User: What is the target, and where does the binder sit?

Model: The target is GrpE, the nucleotide exchange factor of the chaperone DnaK. The site spans helices and strands, with hydrophobic side chains bordered by charged ones. All structures and binding outcomes here are computed predictions, not measurements.

User: The target sequence is: MQQEDKTPETDLIDNTDAAAQDAATAGSVDDRIAELEAQLAEQQAAVLYAKAEGENIRRRAADDIDKARKFALEKFSNELLSVKDSLDAALNVGSATLESYRDGVELTSKQLTSVFEKFSIVEINPAGEKFDPNKHQAISTVESDAEPNTVVTVLQKGYTLNDRVLRPALVMVAK

The starting two-helix minibinder is: DIKEVLIPMVEELYEIAMLFLKDFQEEVYEVIGPDDPYYEEYKKSFEEEDKEMKDFLDGMIEDIKNS

Modelled complex:
């Protein structure tokens, strides 16, 4: 029933087992290093792929924006040709009458206003209005009879395109 | 006088046209930086557009002055 093949002190067996454990441990460390190096290479490849994909997305977005921009520019340029035609007609009047000159100027002015309306371009010219940091840029303050924070002088007009500020008005504000 | 009315109108158009061009060109630059391979090609195209618009608008002003 009992197996009595063990001895209490088997240094040879313990030394053999210790050597085998050391070899297995060294093999396990080498396997972990190989796994980490493979994971590093995989992560490096994934970074390069993601970088390349990001570059392609950015290039397509720029190309799409550029195409939409060129289309809008073509439309704007065509409307400017109509203004040029009205100007040419006004300047090429062979008549000396005051009415013919006035009609030419009025037509040109109407064509220009129509271009601004078609493109939703609105002037920012806020003299006498309260300062608005979204639409105005204050260069300085000045002594004035106006209430504090009122625009006294407009040094340079601003413009909006739709609801977006293309350029703020440059102003002086009452102290 | 017809010139006193027309020149300011064309000068306002000049300011708006150049703002319009710059606004759309800046949208491209928000996506494309100076290190992009196509940056110089876009920049050159935008400079040509600016020149063409300026030449057109300067021509209108010169036509008014010479009339």
């Amino acid at each position: 029933m009992q197996q009595e093949d063990k001895t209490p002190e088997t240094d040879l067996i313990d030394n053999t087992d210790a050597a085998a454990q050391d070899a297995a441990t060294a093999g396990s460390v080498d396997d972990r290093i190989a796994e980490l190096e493979a994971q590093l290479a995989e992560q490096q490849a994934a970074v390069l792929y993601a970088k390349a994909e990001g570059e392609n997305i950015r290039r397509r977005a720029a190309d799409d924006i550029d195409k939409a921009r060129k289309f809008a520019l073509e439309k704007f340029s065509n409307e400017l040709l109509s203004v040029k035609d009205s100007l040419d007609a006004a300047l090429n009047v062979g008549s000396a009458t005051l009415e013919s000159y006035r009609d030419g100027v009025e037509l040109t002015s109407k064509q220009l206003t129509s271009v601004f309306e078609k493109f939703s371009i609105v002037e920012i010219n806020p003299a006498g209005e309260k300062f608005d940091p979204n639409k105005h840029q204050a260069i300085s303050t000045v002594e004035s009879d106006a209430e504090p924070n009122t625009v006294v002088t407009v040094l340079q007009k601003g413009y909006t395109l739709n609801d977006r500020v293309l350029r703020p008005a440059l102003v002086m504000v009452a102290k | 006088d017809i010139k006193e009315v027309l020149i300011p109108m064309v000068e306002e158009l000049y300011e708006i046209a150049m703002l319009f061009l710059k606004d759309f060109q800046e949208e491209v630059y928000e996506v494309i930086g100076p290190d992009d391979p196509y940056y110089e090609e876009y920049k050159k195209s935008f400079e040509e557009e600016d020149k063409e618009m300026k030449d057109f608008l300067d021509g209108m002003i010169e036509d008014i002055k010479n009339s």

What does E52F do in the first trial?

Model: Binder E52, on helix 2, has no steady target contact. The substitution is predicted to impair binding. F52 finds no partner either, and binder M53 loses target F76, so the cost may be indirect.

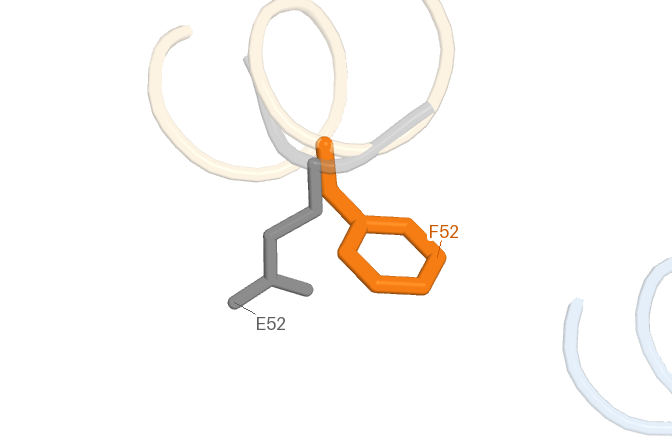
E52F, with no target residue close enough to draw; close-ups show old side chains in gray, new ones in orange and target residues in blue. The close-ups each come from a single predicted structure, whose polar contacts are dashed; some don't hold up in repeat predictions, and the text doesn't count them.

User: What about L13W with V31E?

Model: On helix 1, L13 nestles against target L80, L112 and F116, and V31 against target R58 and A62. Predicted binding is far weaker, and the binder cannot be placed reliably. Tryptophan may overfill the hydrophobic patch, though neither substitution is isolated.

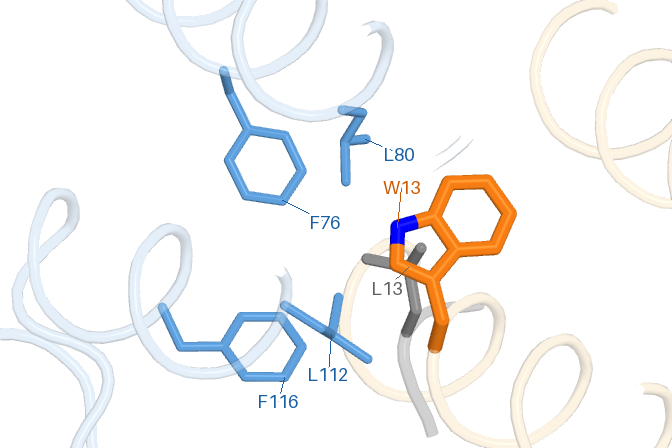
L13W with target F76, L80, L112 and F116.

User: And A17S?

Model: A17, on helix 1, rests against target F76. Serine is predicted to improve binding, so it enters the parent sequence. It touches the same ring, leaving the gain unexplained by contacts.

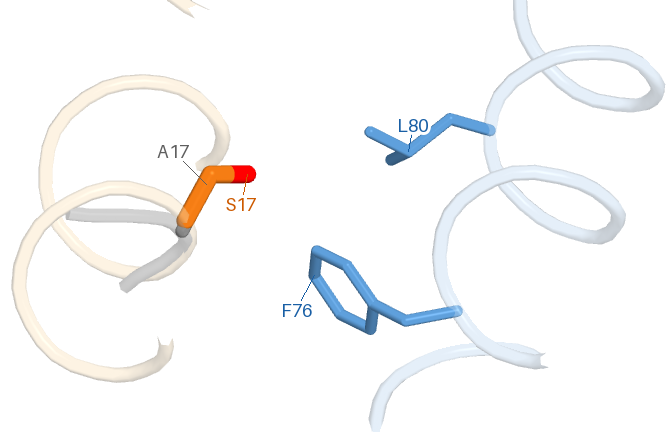
A17S with target F76 and L80.

User: How do I16W and F20A fare?

Model: Both lie on helix 1. I16 touches target F116, I121 and Y159, while F20 touches target A72, F76, F119 and L161. The pair is computed to be strongly unfavorable. W16 reaches target F76, L161 and L166 and hydrogen-bonds to the T160 backbone, but A20 only grazes target L166. The tryptophan may fail to compensate for the missing phenyl ring.

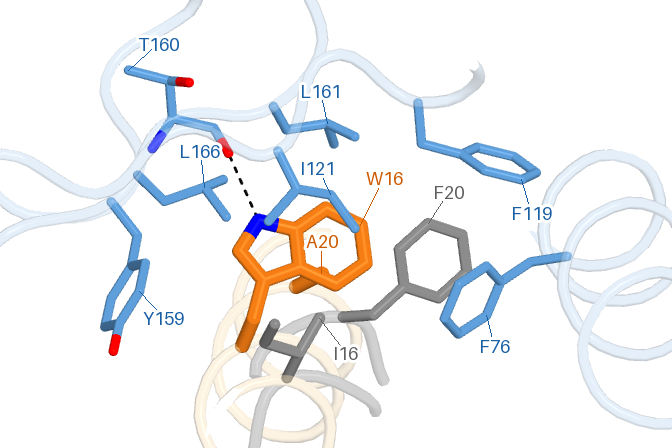
I16W and F20A with target F76, F119, I121, Y159, T160, L161 and L166.

User: What does E27I change?

Model: E27, on helix 1, forms a salt bridge with target R164. Predicted binding is about the same, and the parent sequence stays. I27 meets target I65, perhaps trading charge pairing for comparable hydrophobic contact.

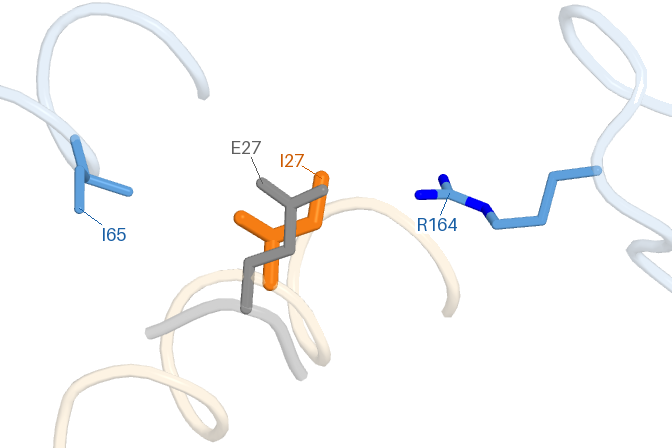
E27I with target I65 and R164.

User: And E49D with M60W?

Model: On helix 2, E49 pairs with target R69 and touches L73, while M60 lies against target K84 and L87. This design is expected to be a stronger binder, and both substitutions carry forward. D49 keeps its partners and adds a salt bridge to target K70; W60 covers target L80, V83 and K84. Either the added charge pair or the broad ring could be responsible.

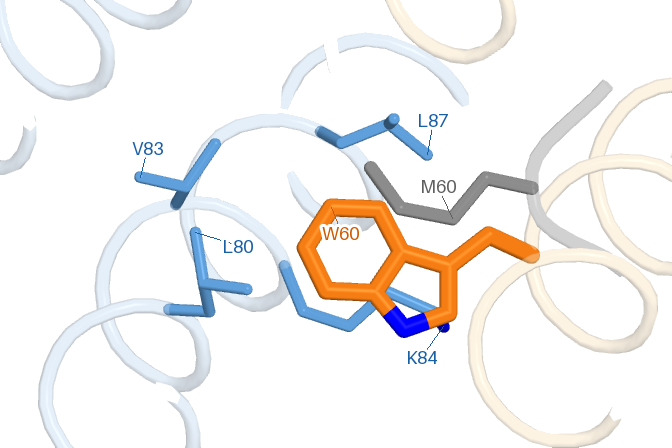
M60W with target L80, V83, K84 and L87.

User: What happens with L19W?

Model: L19, on helix 1, contacts target L166. Tryptophan is predicted to be very damaging. It touches target L166 and R167, but binder F20 loses target I121, suggesting that the bulk disturbs neighboring packing.

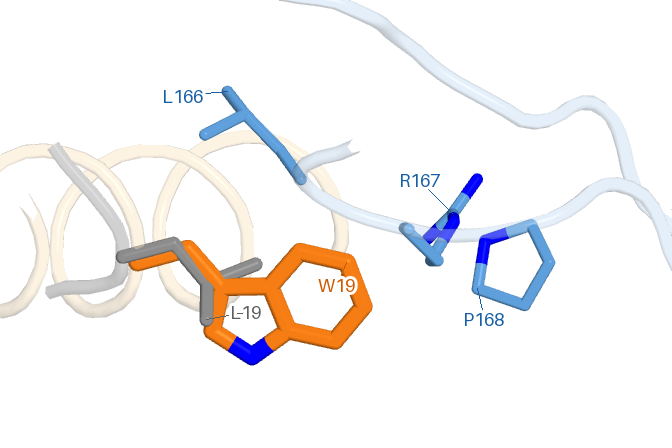
L19W with target L166, R167 and P168.

User: How about M9I, S17A and W60F together?

Model: M9, on helix 1, contacts target T108, S109 and L112. S17 now only brushes target F76, and W60 covers target L80, V83 and K84. Predicted binding is much weaker. No dependable bound arrangement emerges, so contacts cannot apportion the blame.

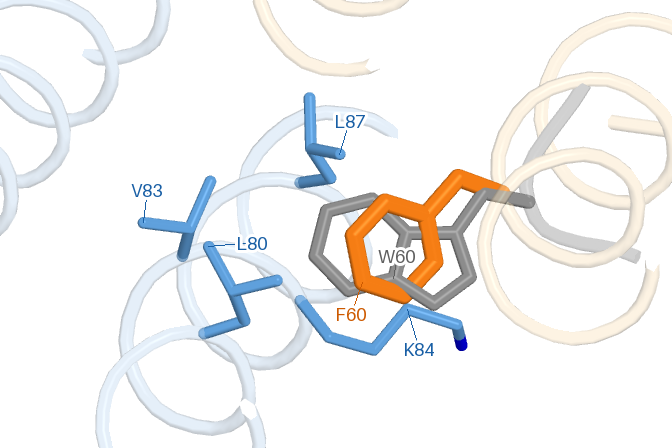
W60F with target L80, V83, K84 and L87.

User: And V5I, V31D and I64V?

Model: On helix 1, V5 touches target V105, and V31 target R58 and A62; on helix 2, I64 touches target L87. The combination is computed to be unfavorable. I5 and V64 keep their partners, but D31 has no steady contact, and binder Y42 loses its hydrogen bonds to target D63. Those losses may contribute.

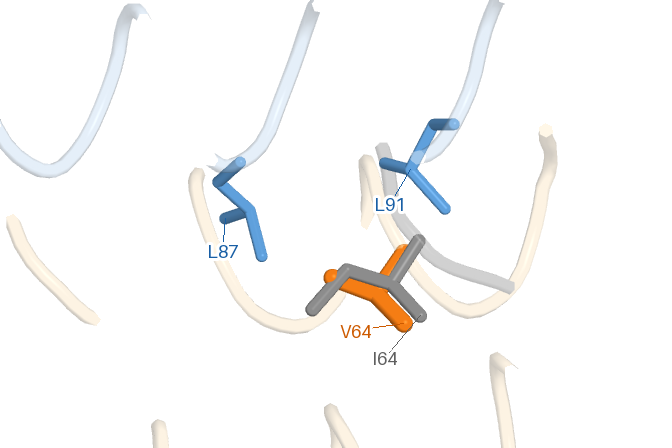
I64V with target L87 and L91.

User: What comes of L13F with D49A?

Model: L13 sits among target L80, L112 and F116, and D49 pairs with target R69 and K70. This trial is predicted to impair binding severely, leaving the binder's placement uncertain. Crowding at position 13 would fit the earlier tryptophan trial, but alanine also removes the charge at 49.

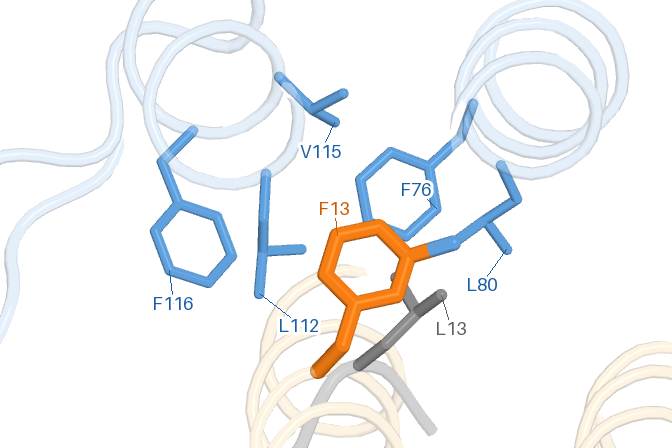
L13F with target F76, L80, L112, V115 and F116.

User: What about M9I, Y42F and W60M?

Model: M9 contacts target T108, S109 and L112, and W60 target L80, V83 and K84. Y42, on helix 2, touches target A62 and D66 and hydrogen-bonds to target D63. The result is expected to be a far weaker binder. I9 merely skims target V105 and L112, F42 gains target R59 but loses the hydrogen bonds, and M60 meets target K84 and L87. Reduced packing at 9 or 60 is a plausible cause, though nothing is isolated.

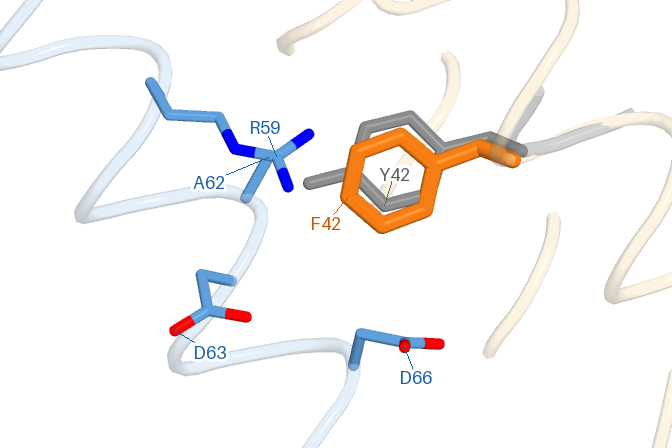
Y42F with target R59, A62, D63 and D66.

User: And S17A alone?

Model: S17 lightly touches target F76. Restoring alanine is computed to be highly unfavorable. A17 settles against that ring, while binder M9, F24 and V31 lose target L112, A72 and R58, respectively. Other contacts form, so the reason is unclear, but serine may seat the helix differently.

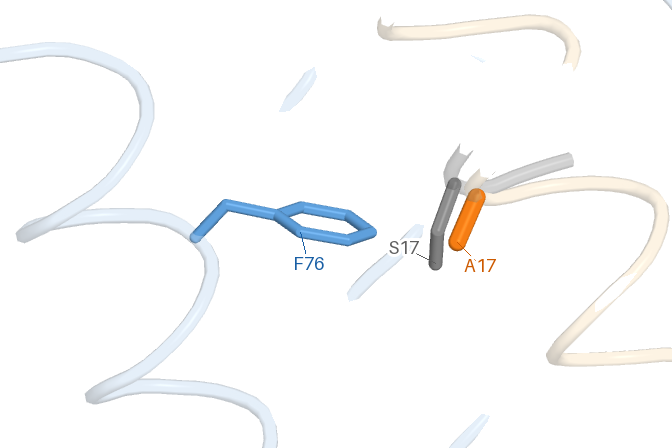
S17A with target F76.

User: What do L21K, E27K and F56K do?

Model: On helix 1, L21 contacts target L73, and E27 now grazes target I65 and R164. F56, on helix 2, lies against target L80 and L81. The lysines are predicted to be very damaging together, with no reliable complex. They may put charge against hydrophobic surfaces and repel target R164.

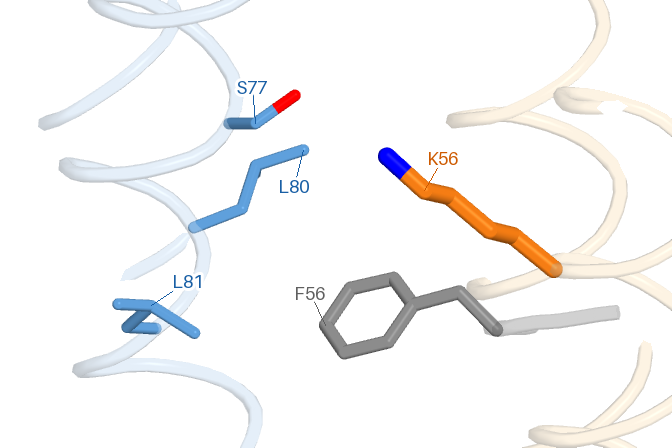
F56K with target S77, L80 and L81.

User: How does S67R fare?

Model: S67, the binder's terminal residue, touches target L91. Arginine is predicted to be tolerated, with little change, and is not kept. It adds a salt bridge to target D88 and a hydrogen bond to target N92, possibly offset by repulsion from target K84.

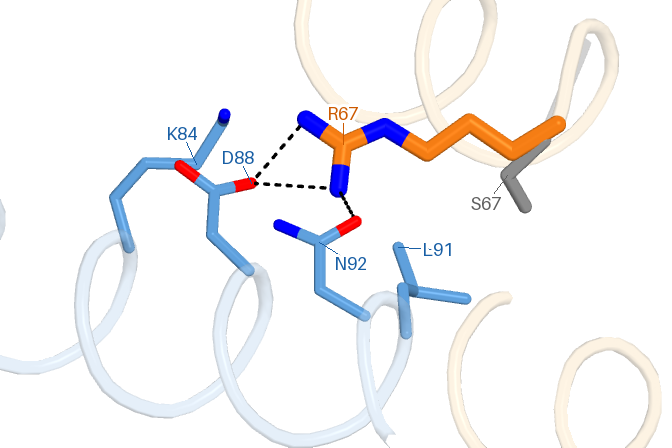
S67R with target K84, D88, L91 and N92.

User: And Y38F, Y42F and S45K?

Model: Along helix 2, Y38 touches target R59, Y42 contacts target A62, D63 and D66, and S45 hydrogen-bonds to target K70. The set is predicted to be advantageous and joins the parent sequence. F38 contacts target R58, R59 and A62, and F42 target A62, I65 and D66. K45 forms a salt bridge with target D66, despite lying near target R69. Broader nonpolar packing and the new charge pair may both help.

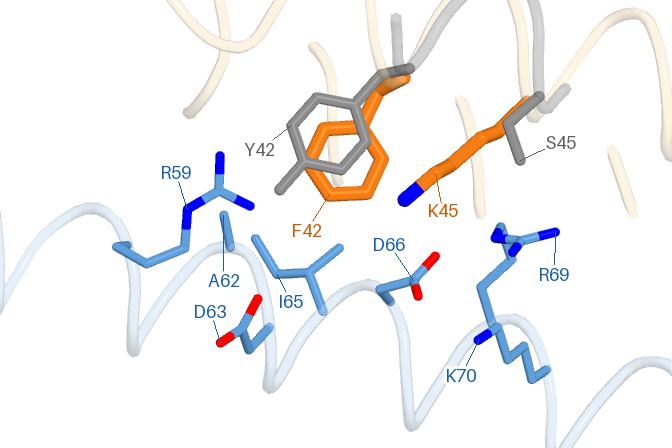
Y42F and S45K with target R59, A62, D63, I65, D66, R69 and K70.

User: Which design is best overall?

Model: The one carrying A17S, Y38F, Y42F, S45K, E49D and M60W. Its interface is confidently modelled, and its predicted binding is far stronger than the starting design's. Its sequence is: DIKEVLIPMVEELYEISMLFLKDFQEEVYEVIGPDDPFYEEFKKKFEEDDKEMKDFLDGWIEDIKNS

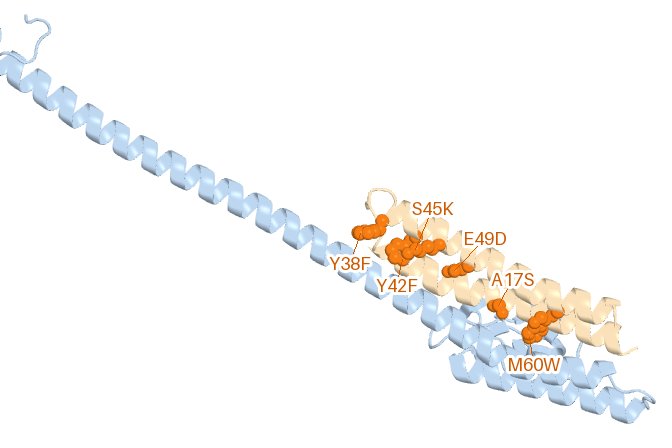
The final complex, with the target pale blue, the binder pale orange and side chains that differ from the start as orange spheres.

User: What does this target want from a binder?

Model: The predictions favor a long hydrophobic face. On helix 1, that means flexible M9, aliphatic L13, I16 and L19, and aromatic F20, with serine preferred to alanine at 17. On helix 2, aromatic F56 and W60 cover the area around target L80, and F38 and F42 flank target A62. Complementary charges line the edges: binder E15, D23, D49 and D63 pair with target R167, R164, R69 and K84, respectively, and binder K45 with target D66.

The predictions disfavor tryptophan at binder position 19 and phenylalanine at 52. Less certainly, because the substitutions came in groups, they argue against aromatics at 13, isoleucine at 9, smaller side chains at 20 or 60, acids at 31, and lysines on the hydrophobic face.